The target was a lipocalin-like domain-containing protein from Bacillus, possibly represented here by a single domain.

Target sequence: MQLKEQFIGVWKLDNLYIQNDNGVKFYPLGEDVNGLIMYNVDNYMNVIITQGNLPLEQLPVDVFNKLSDEDKIFLNLNHIAYSGTFKVDVQKKAVIHNVQVIPMKNATDIQFTRFYHFRENELILTTLPMELNNTPQSNTPILVWKRWS

Its site combined strands bearing I80 and F112, helices bearing V63, F74 and L75, and loops around P28, P55 and M130. The binder was a 63-residue minibinder with three helices.

Starting binder: MKKTKEEKEKKFEELRKELEENKDDWLNVQIILSSELREYIKNPDDQFSLQEMIKLFKEIQGL

Binder helix 1 lay beside target L132 and N133, helix 2 ran from the strands toward P55, and helix 3 rested against the target's helices. The structures and binding outcomes described here were all computed, with no affinity measurements behind them. Each design was built on the best design so far, and its substitutions were carried forward only if it improved on that design.

## Design 1

The binder bearing D24S+S34H+I41N was predicted to engage the target less tightly than the starting design. Histidine 34 kept serine's hydrogen bond to target Q51 but not the one to the P28 backbone, and binder R38 lost its bonds to target Q51 and L29. The larger ring may have disturbed this polar network. Binder N41 also traded nonpolar contact with target L59 for a bond to the P55 backbone.

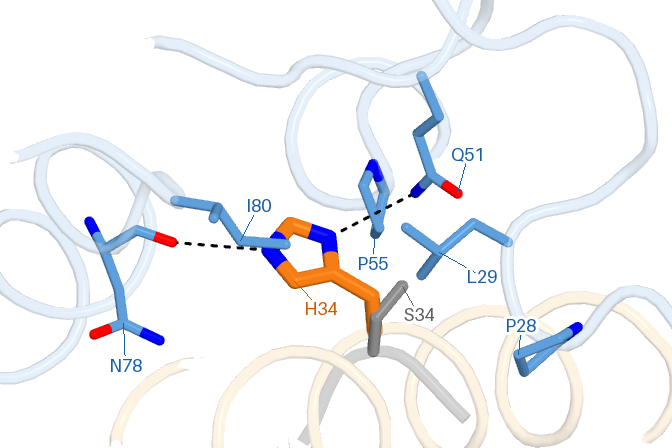
S34H near target P28, L29 and Q51, with the old side chain gray, the new one orange and target residues blue. These views use one predicted model apiece and draw its polar contacts as dashes; the text counts only contacts that most of the models share.

## Design 2

The K11I+Q51E variant's predicted binding outperformed that of the starting design, and both substitutions were kept. Position 11 had no lasting target contact before or after, and binder position 51 lost its contact with target L67, so local contacts did not explain the gain. Elsewhere, binder R38 added a hydrogen bond to the target G52 backbone.

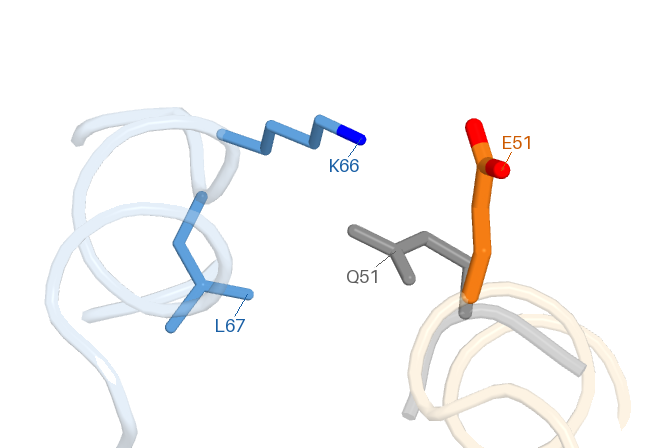
Q51E beside target K66 and L67.

## Design 3

D24E+I41V seemed to enhance predicted affinity, and this became the best design so far. Glutamate 24 only brushed the target strand around F112, while valine 41 retained just P55 from isoleucine's broad contact with that loop. Binder E14 gained contact with target L132 and a hydrogen bond to the N133 backbone. A subtle reseating may have helped, though neither substitution could be credited alone.

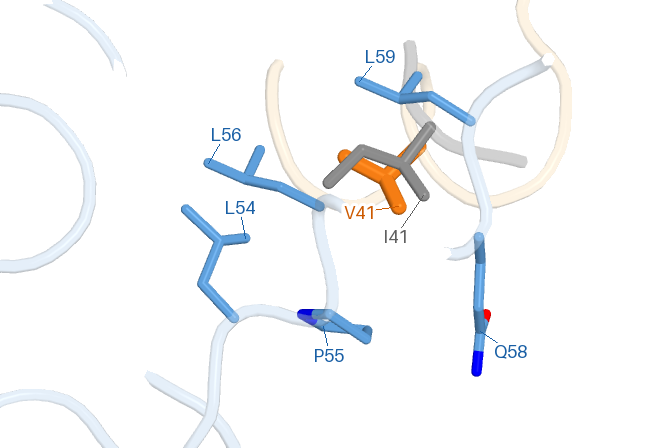
I41V beside target L54, P55, L56 and L59.

## Design 4

The binder with E18P+E24Q was predicted to underperform the best design so far. Proline 18 lost glutamate's contact with target M130, and binder E14 lost its bond to target N133. Lacking a backbone amide hydrogen, proline may have distorted helix 1. Glutamine 24 only grazed target M130 and E131.

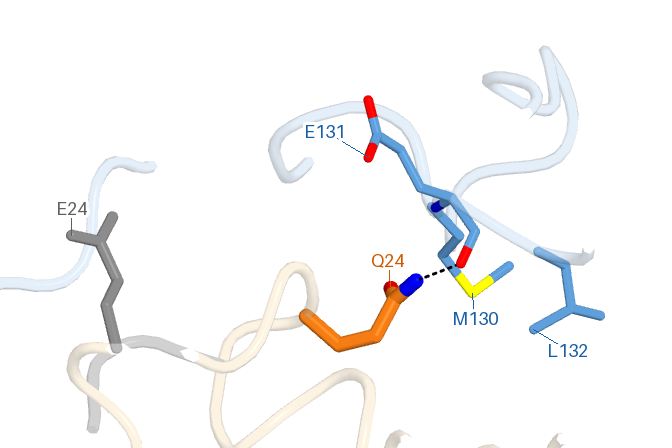
E24Q near target M130, E131 and L132, with the old binder superposed on the new arrangement.

## Design 5

Against the target, the E24S+R38N variant performed far worse in prediction than the best design so far. Binder R38 had lain along target P28, L29 and L54 and hydrogen-bonded to Q51 and the backbones of P28, G52 and N53. Asparagine kept only the P28 bond, probably being too short to bridge these loops. Serine 24 remained at the fringe of the interface.

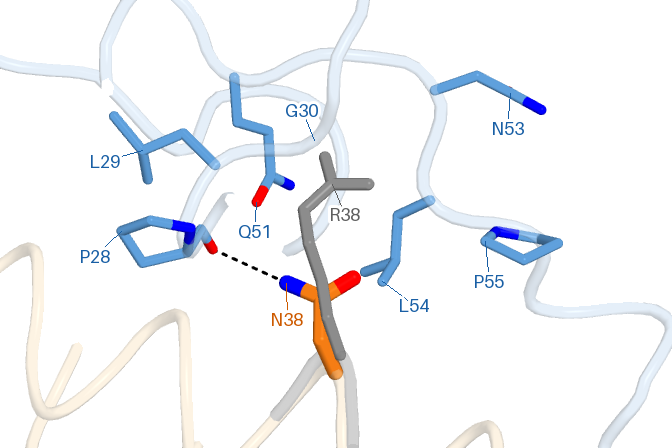
R38N among target P28, L29, Q51 and N53.

## Design 6

The binder bearing E7N+Q47P was predicted to engage the target less tightly than the best design so far. Binder E7 had only skimmed target N134, and binder Q47 had skimmed V63 and K66. Neither replacement held a contact. Such small losses explained little, although binder E14 also lost its hold on target L132 and N133.

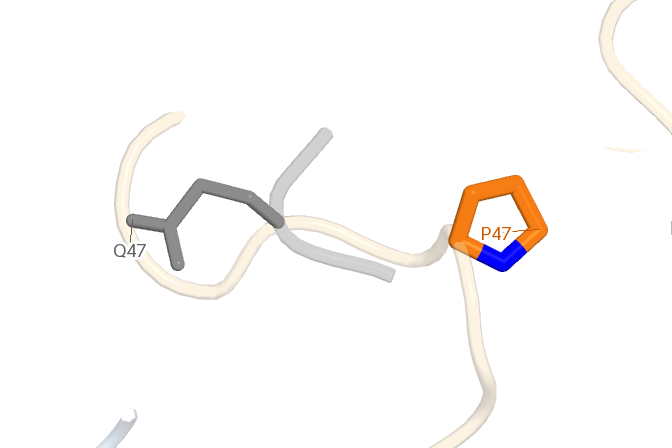
Q47P with the old binder superposed on the new arrangement and no target residue close enough to draw.

## Design 7

The E39L+I60M variant's modelled binding fell far below that of the best design so far. Leucine 39 lost glutamate's contact with target F26, and methionine 60 lost a faint one with target M104. The binder settled differently, and its E14 no longer held target L132 and N133. A nonpolar side chain near an aromatic ring was evidently no guarantee of contact.

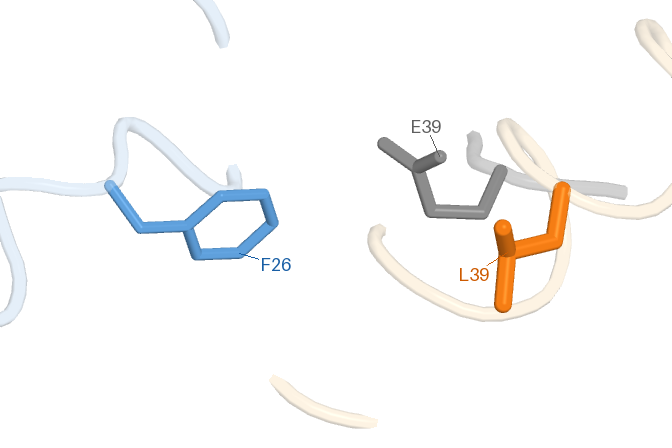
E39L beside target F26.

## Design 8

S34P+E39I seemed to diminish predicted affinity sharply. No reliable bound arrangement emerged, so new contacts could not be read. Binder S34 had touched target P28 and hydrogen-bonded to N78, and binder E39 had met target F26. A proline in the middle of helix 2 may have disrupted the main binding surface.

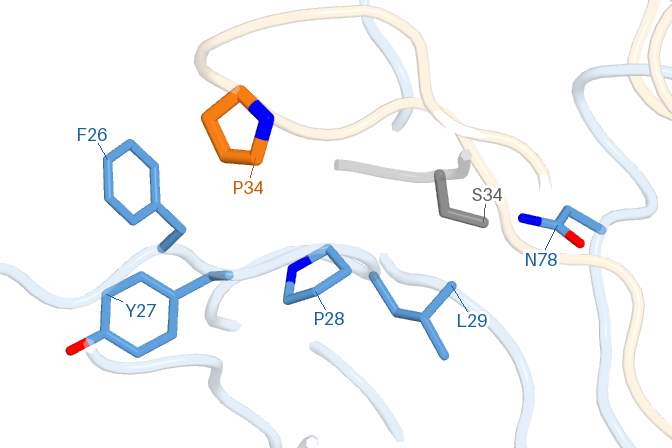
S34P near target P28, L29 and N78, with the variant superposed on the earlier design's arrangement.

## Design 9

The binder with E24F+L37I+E39Q was predicted to underperform the best design so far by a wide margin. Isoleucine 37 made firmer contact with target L75, but phenylalanine 24 only grazed I110 and F112, and glutamine 39 left F26. The binder shifted and lost E14's contacts with target L132 and N133, which may have outweighed any local gain.

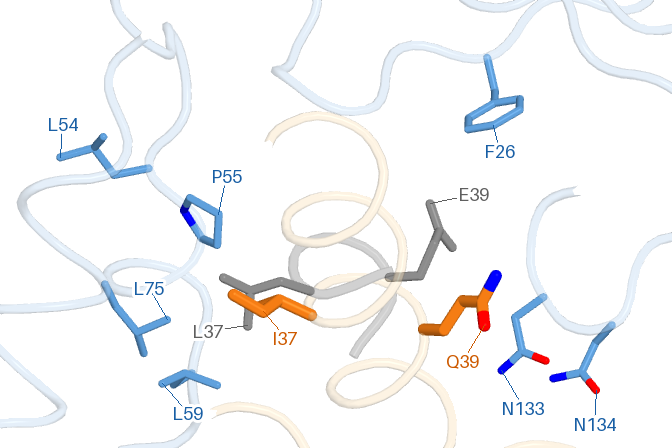
L37I and E39Q with target F26, L54, L75 and N133.

## Design 10

Against the target, the E7T+Q30M+P44R variant was computed to perform far worse than the best design so far. Binder Q30 had hydrogen-bonded to target N78 and the H79 backbone. Methionine lay against N78 and I80 but could not replace those bonds, a plausible cost. Arginine 44 kept target P60 but lost L59, threonine 7 made no contact, and the binder moved on the site.

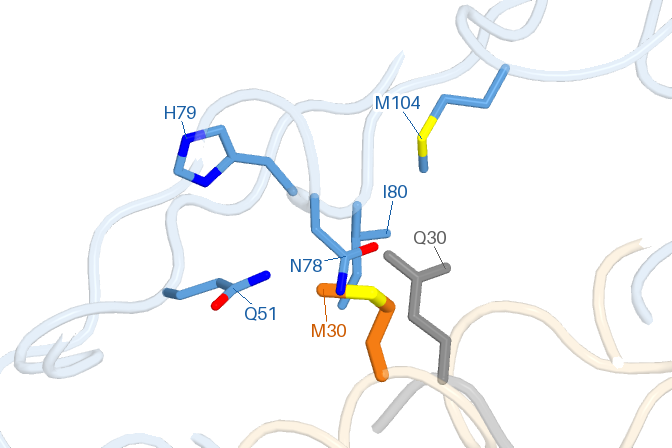
Q30M beside target N78, H79 and I80.

## Design 11

The binder bearing E7D+I60T was predicted to engage the target less tightly than the best design so far. Aspartate 7 lost a marginal contact with target N134, threonine 60 still brushed M104, and binder I31 parted from target I18. The contacts offered little explanation, though both new residues generally favor helices less than those they replaced.

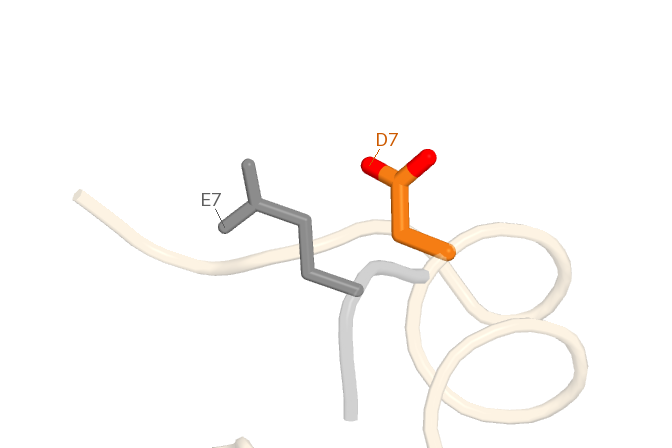
E7D with the old binder superposed on the new arrangement and no target residue within drawing range.

## Design 12

The V41D+G62Y variant's predicted binding trailed far behind that of the best design so far. Tyrosine 62 made fuller contact with target K105 than glycine had, but aspartate 41 lost valine's contact with target P55. A carboxylate was probably ill suited to this largely nonpolar stretch of loop.

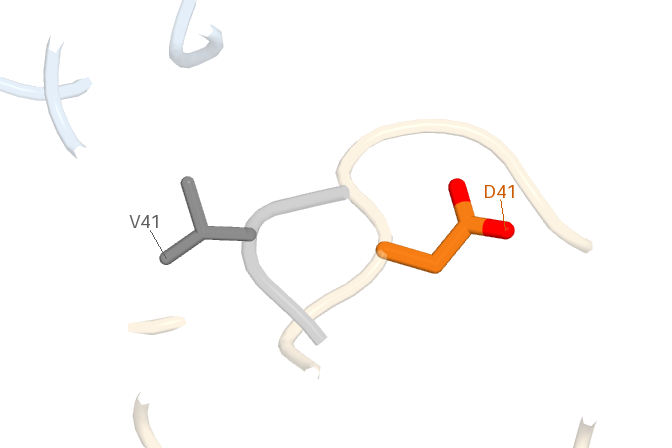
V41D with the old binder superposed on the new arrangement and no target residue near enough to show.

## Design 13

V29T+S34A seemed to diminish predicted affinity. Threonine 29, similar to valine in shape but more polar, lost contact with target M130. Alanine 34 lacked the hydroxyl that had bonded to target N78. Either loss could have mattered, as could the loosening of binder E14 from target L132 and N133.

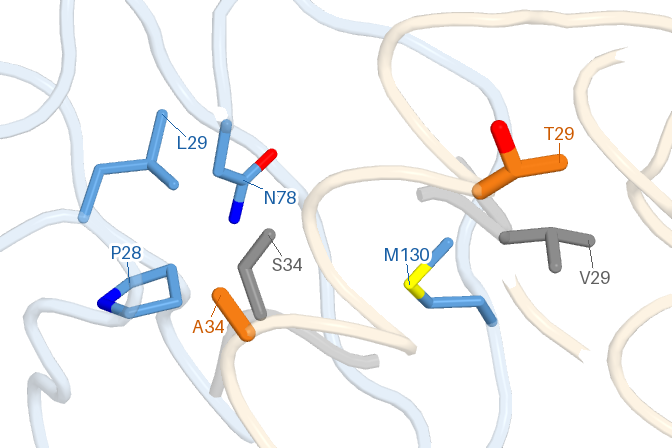
S34A and V29T with target P28, N78 and M130.

## Design 14

The binder with E39K+L63V was predicted to underperform the best design so far. Lysine 39 left target F26 and hydrogen-bonded to N133, while the shorter valine 63 no longer reached target F74. The binder shifted, and its E14 lost target L132 and N133. The new bond apparently did not make up for these losses.

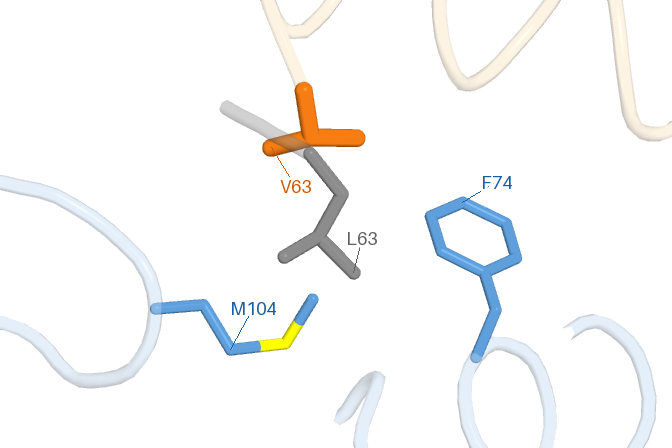
L63V near target F74 and M104.

## Design 15

Against the target, the I11E+R38M+P44I variant performed far worse in prediction than the best design so far. The modelled complex was too uncertain to interpret. Binder I11 had grazed target N134, and binder P44 had rested on L59 and P60. Methionine 38 offered length without arginine's hydrogen-bond donors, so loss of the network around target Q51 was a plausible contributor.

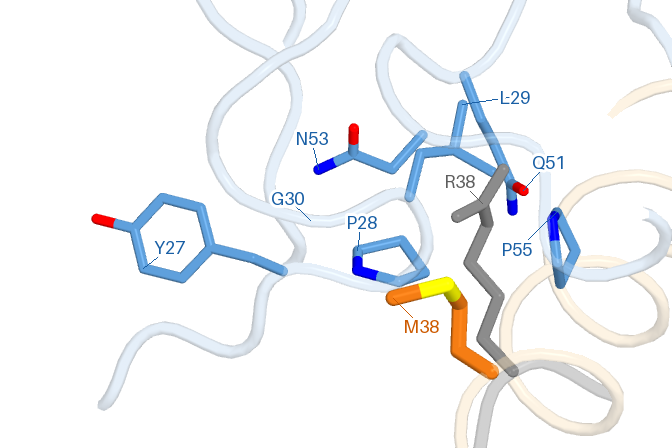
R38M among target P28, L29, Q51 and N53.

## Design 16

The binder bearing S34E+L50F was predicted to engage the target far less tightly than the best design so far. Glutamate 34 bonded to target Q51 in place of N78. Phenylalanine 50 extended leucine's contact with target L67 to L59, V63 and L75. The added bulk may have forced the accompanying shift of the binder, in which its E14 lost target L132 and N133.

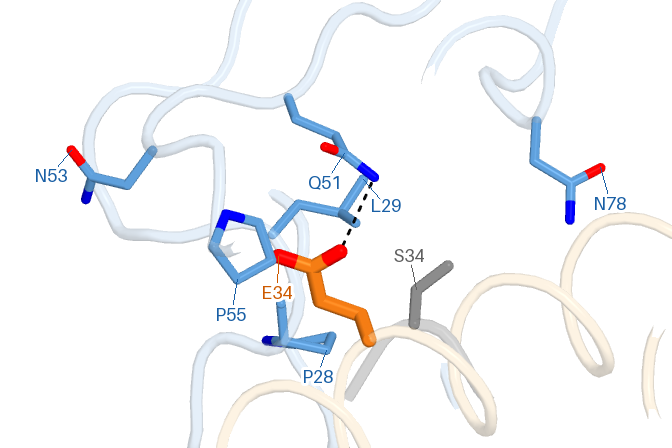
S34E near target L29, Q51 and N78.

## Design 17

The D25S+L27F+Q61M variant's predicted binding outperformed that of the best design so far, and all three substitutions were kept. Leucine 27 had touched target I80, Y82 and F112, whereas phenylalanine sat among I49, I80, R114, T127, P141 and L143. The ring probably filled this largely nonpolar pocket better, although its effect was not isolated. Serine 25 lay more closely against target M130, and methionine 61 gave up contact with F74.

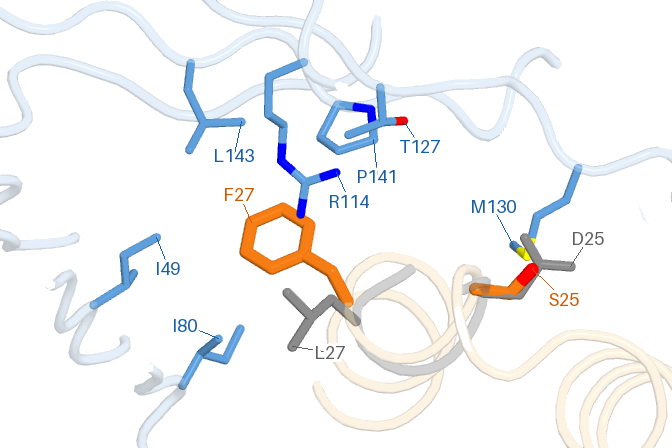
L27F and D25S with target I49, I80, R114, M130 and L143.

## Design 18

F27Y+I31L+E51I seemed to diminish predicted affinity greatly. Tyrosine 27 retained only target I80 from the pocket, suggesting that its hydroxyl was hard to accommodate. Leucine 31 exchanged target I80 for L29, and isoleucine 51 weakened glutamate's contact with target K66 while removing a complementary charge.

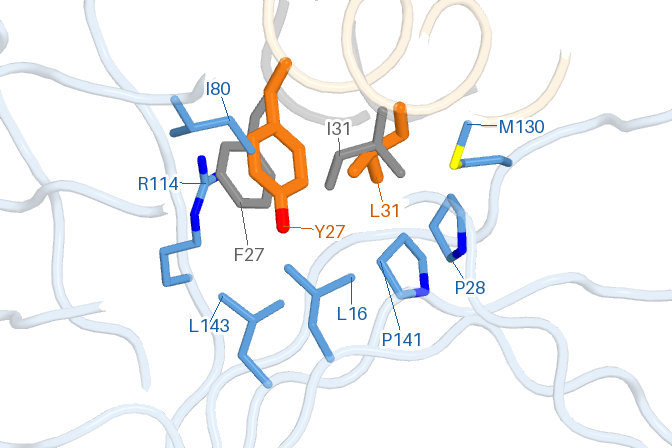
F27Y and I31L with target L16, P28, I80, R114 and L143.

## Design 19

The binder with E18A+S34T+I54N was predicted to underperform the best design so far. Alanine 18 still touched target M130, and threonine 34 kept the bond to N78 while also meeting L29 and Q51. Asparagine 54 gained a bond to target D71 but put a polar amide against F74 and L75, where isoleucine was probably the better match.

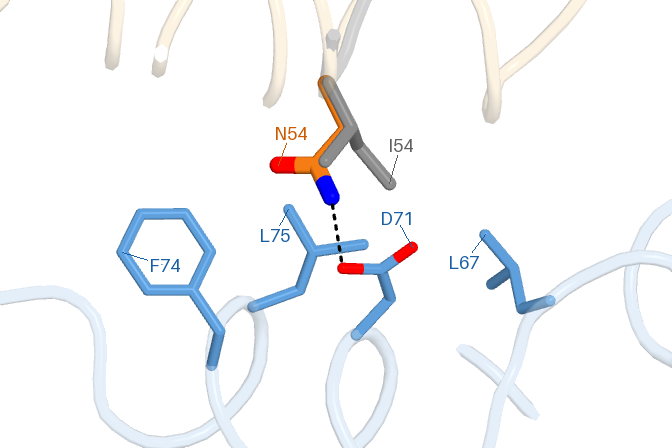
I54N beside target D71, F74 and L75.

## What the predictions favored

The best overall was design 17, which carried K11I+D24E+D25S+L27F+I41V+Q51E+Q61M. Its predicted binding was far better than that of the starting design, and its interface was modelled with confidence.

Final binder: MKKTKEEKEKIFEELRKELEENKESWFNVQIILSSELREYVKNPDDQFSLEEMIKLFKEIMGL

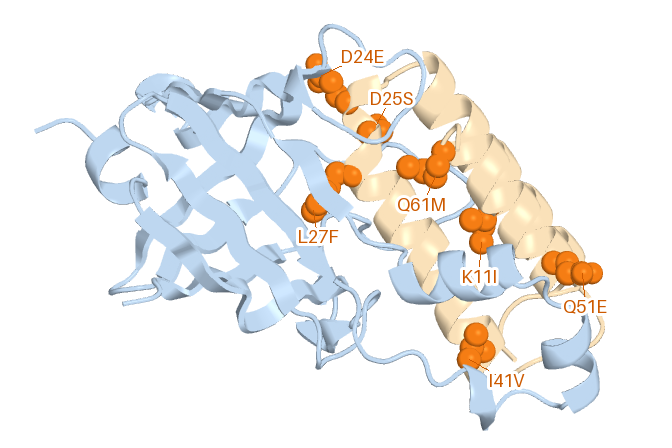
The final complex, with the target pale blue, the binder pale orange and side chains that differ from the start as orange spheres.

Because substitutions always came in groups, the preferences at single positions remained inferences. Binder helix 2 carried most of the interface. The predictions favored phenylalanine at 27 in the pocket around target I49, I80 and L143, flanked by nonpolar W26, V29 and I31. Further along, they favored polar residues of the right reach: binder Q30 and a small S34 bonding to target N78, and R38 bonding to target Q51 and the neighboring backbone. A compact nonpolar residue suited binder position 41, beside target L54, L56 and L59.

On either side, binder E14 held the target's L132 to N134 loop, while binder L50, I54, F57 and L63 covered the target's helices, with binder K58 forming a salt bridge to target D71.

The predictions disfavored designs with proline inside a binder helix, tyrosine at 27, a polar residue at 41 or 54, or any tested replacement of Q30, S34, R38 or E39. Added contacts also tended to go unrewarded when the binder shifted and its E14 lost hold of the target loop.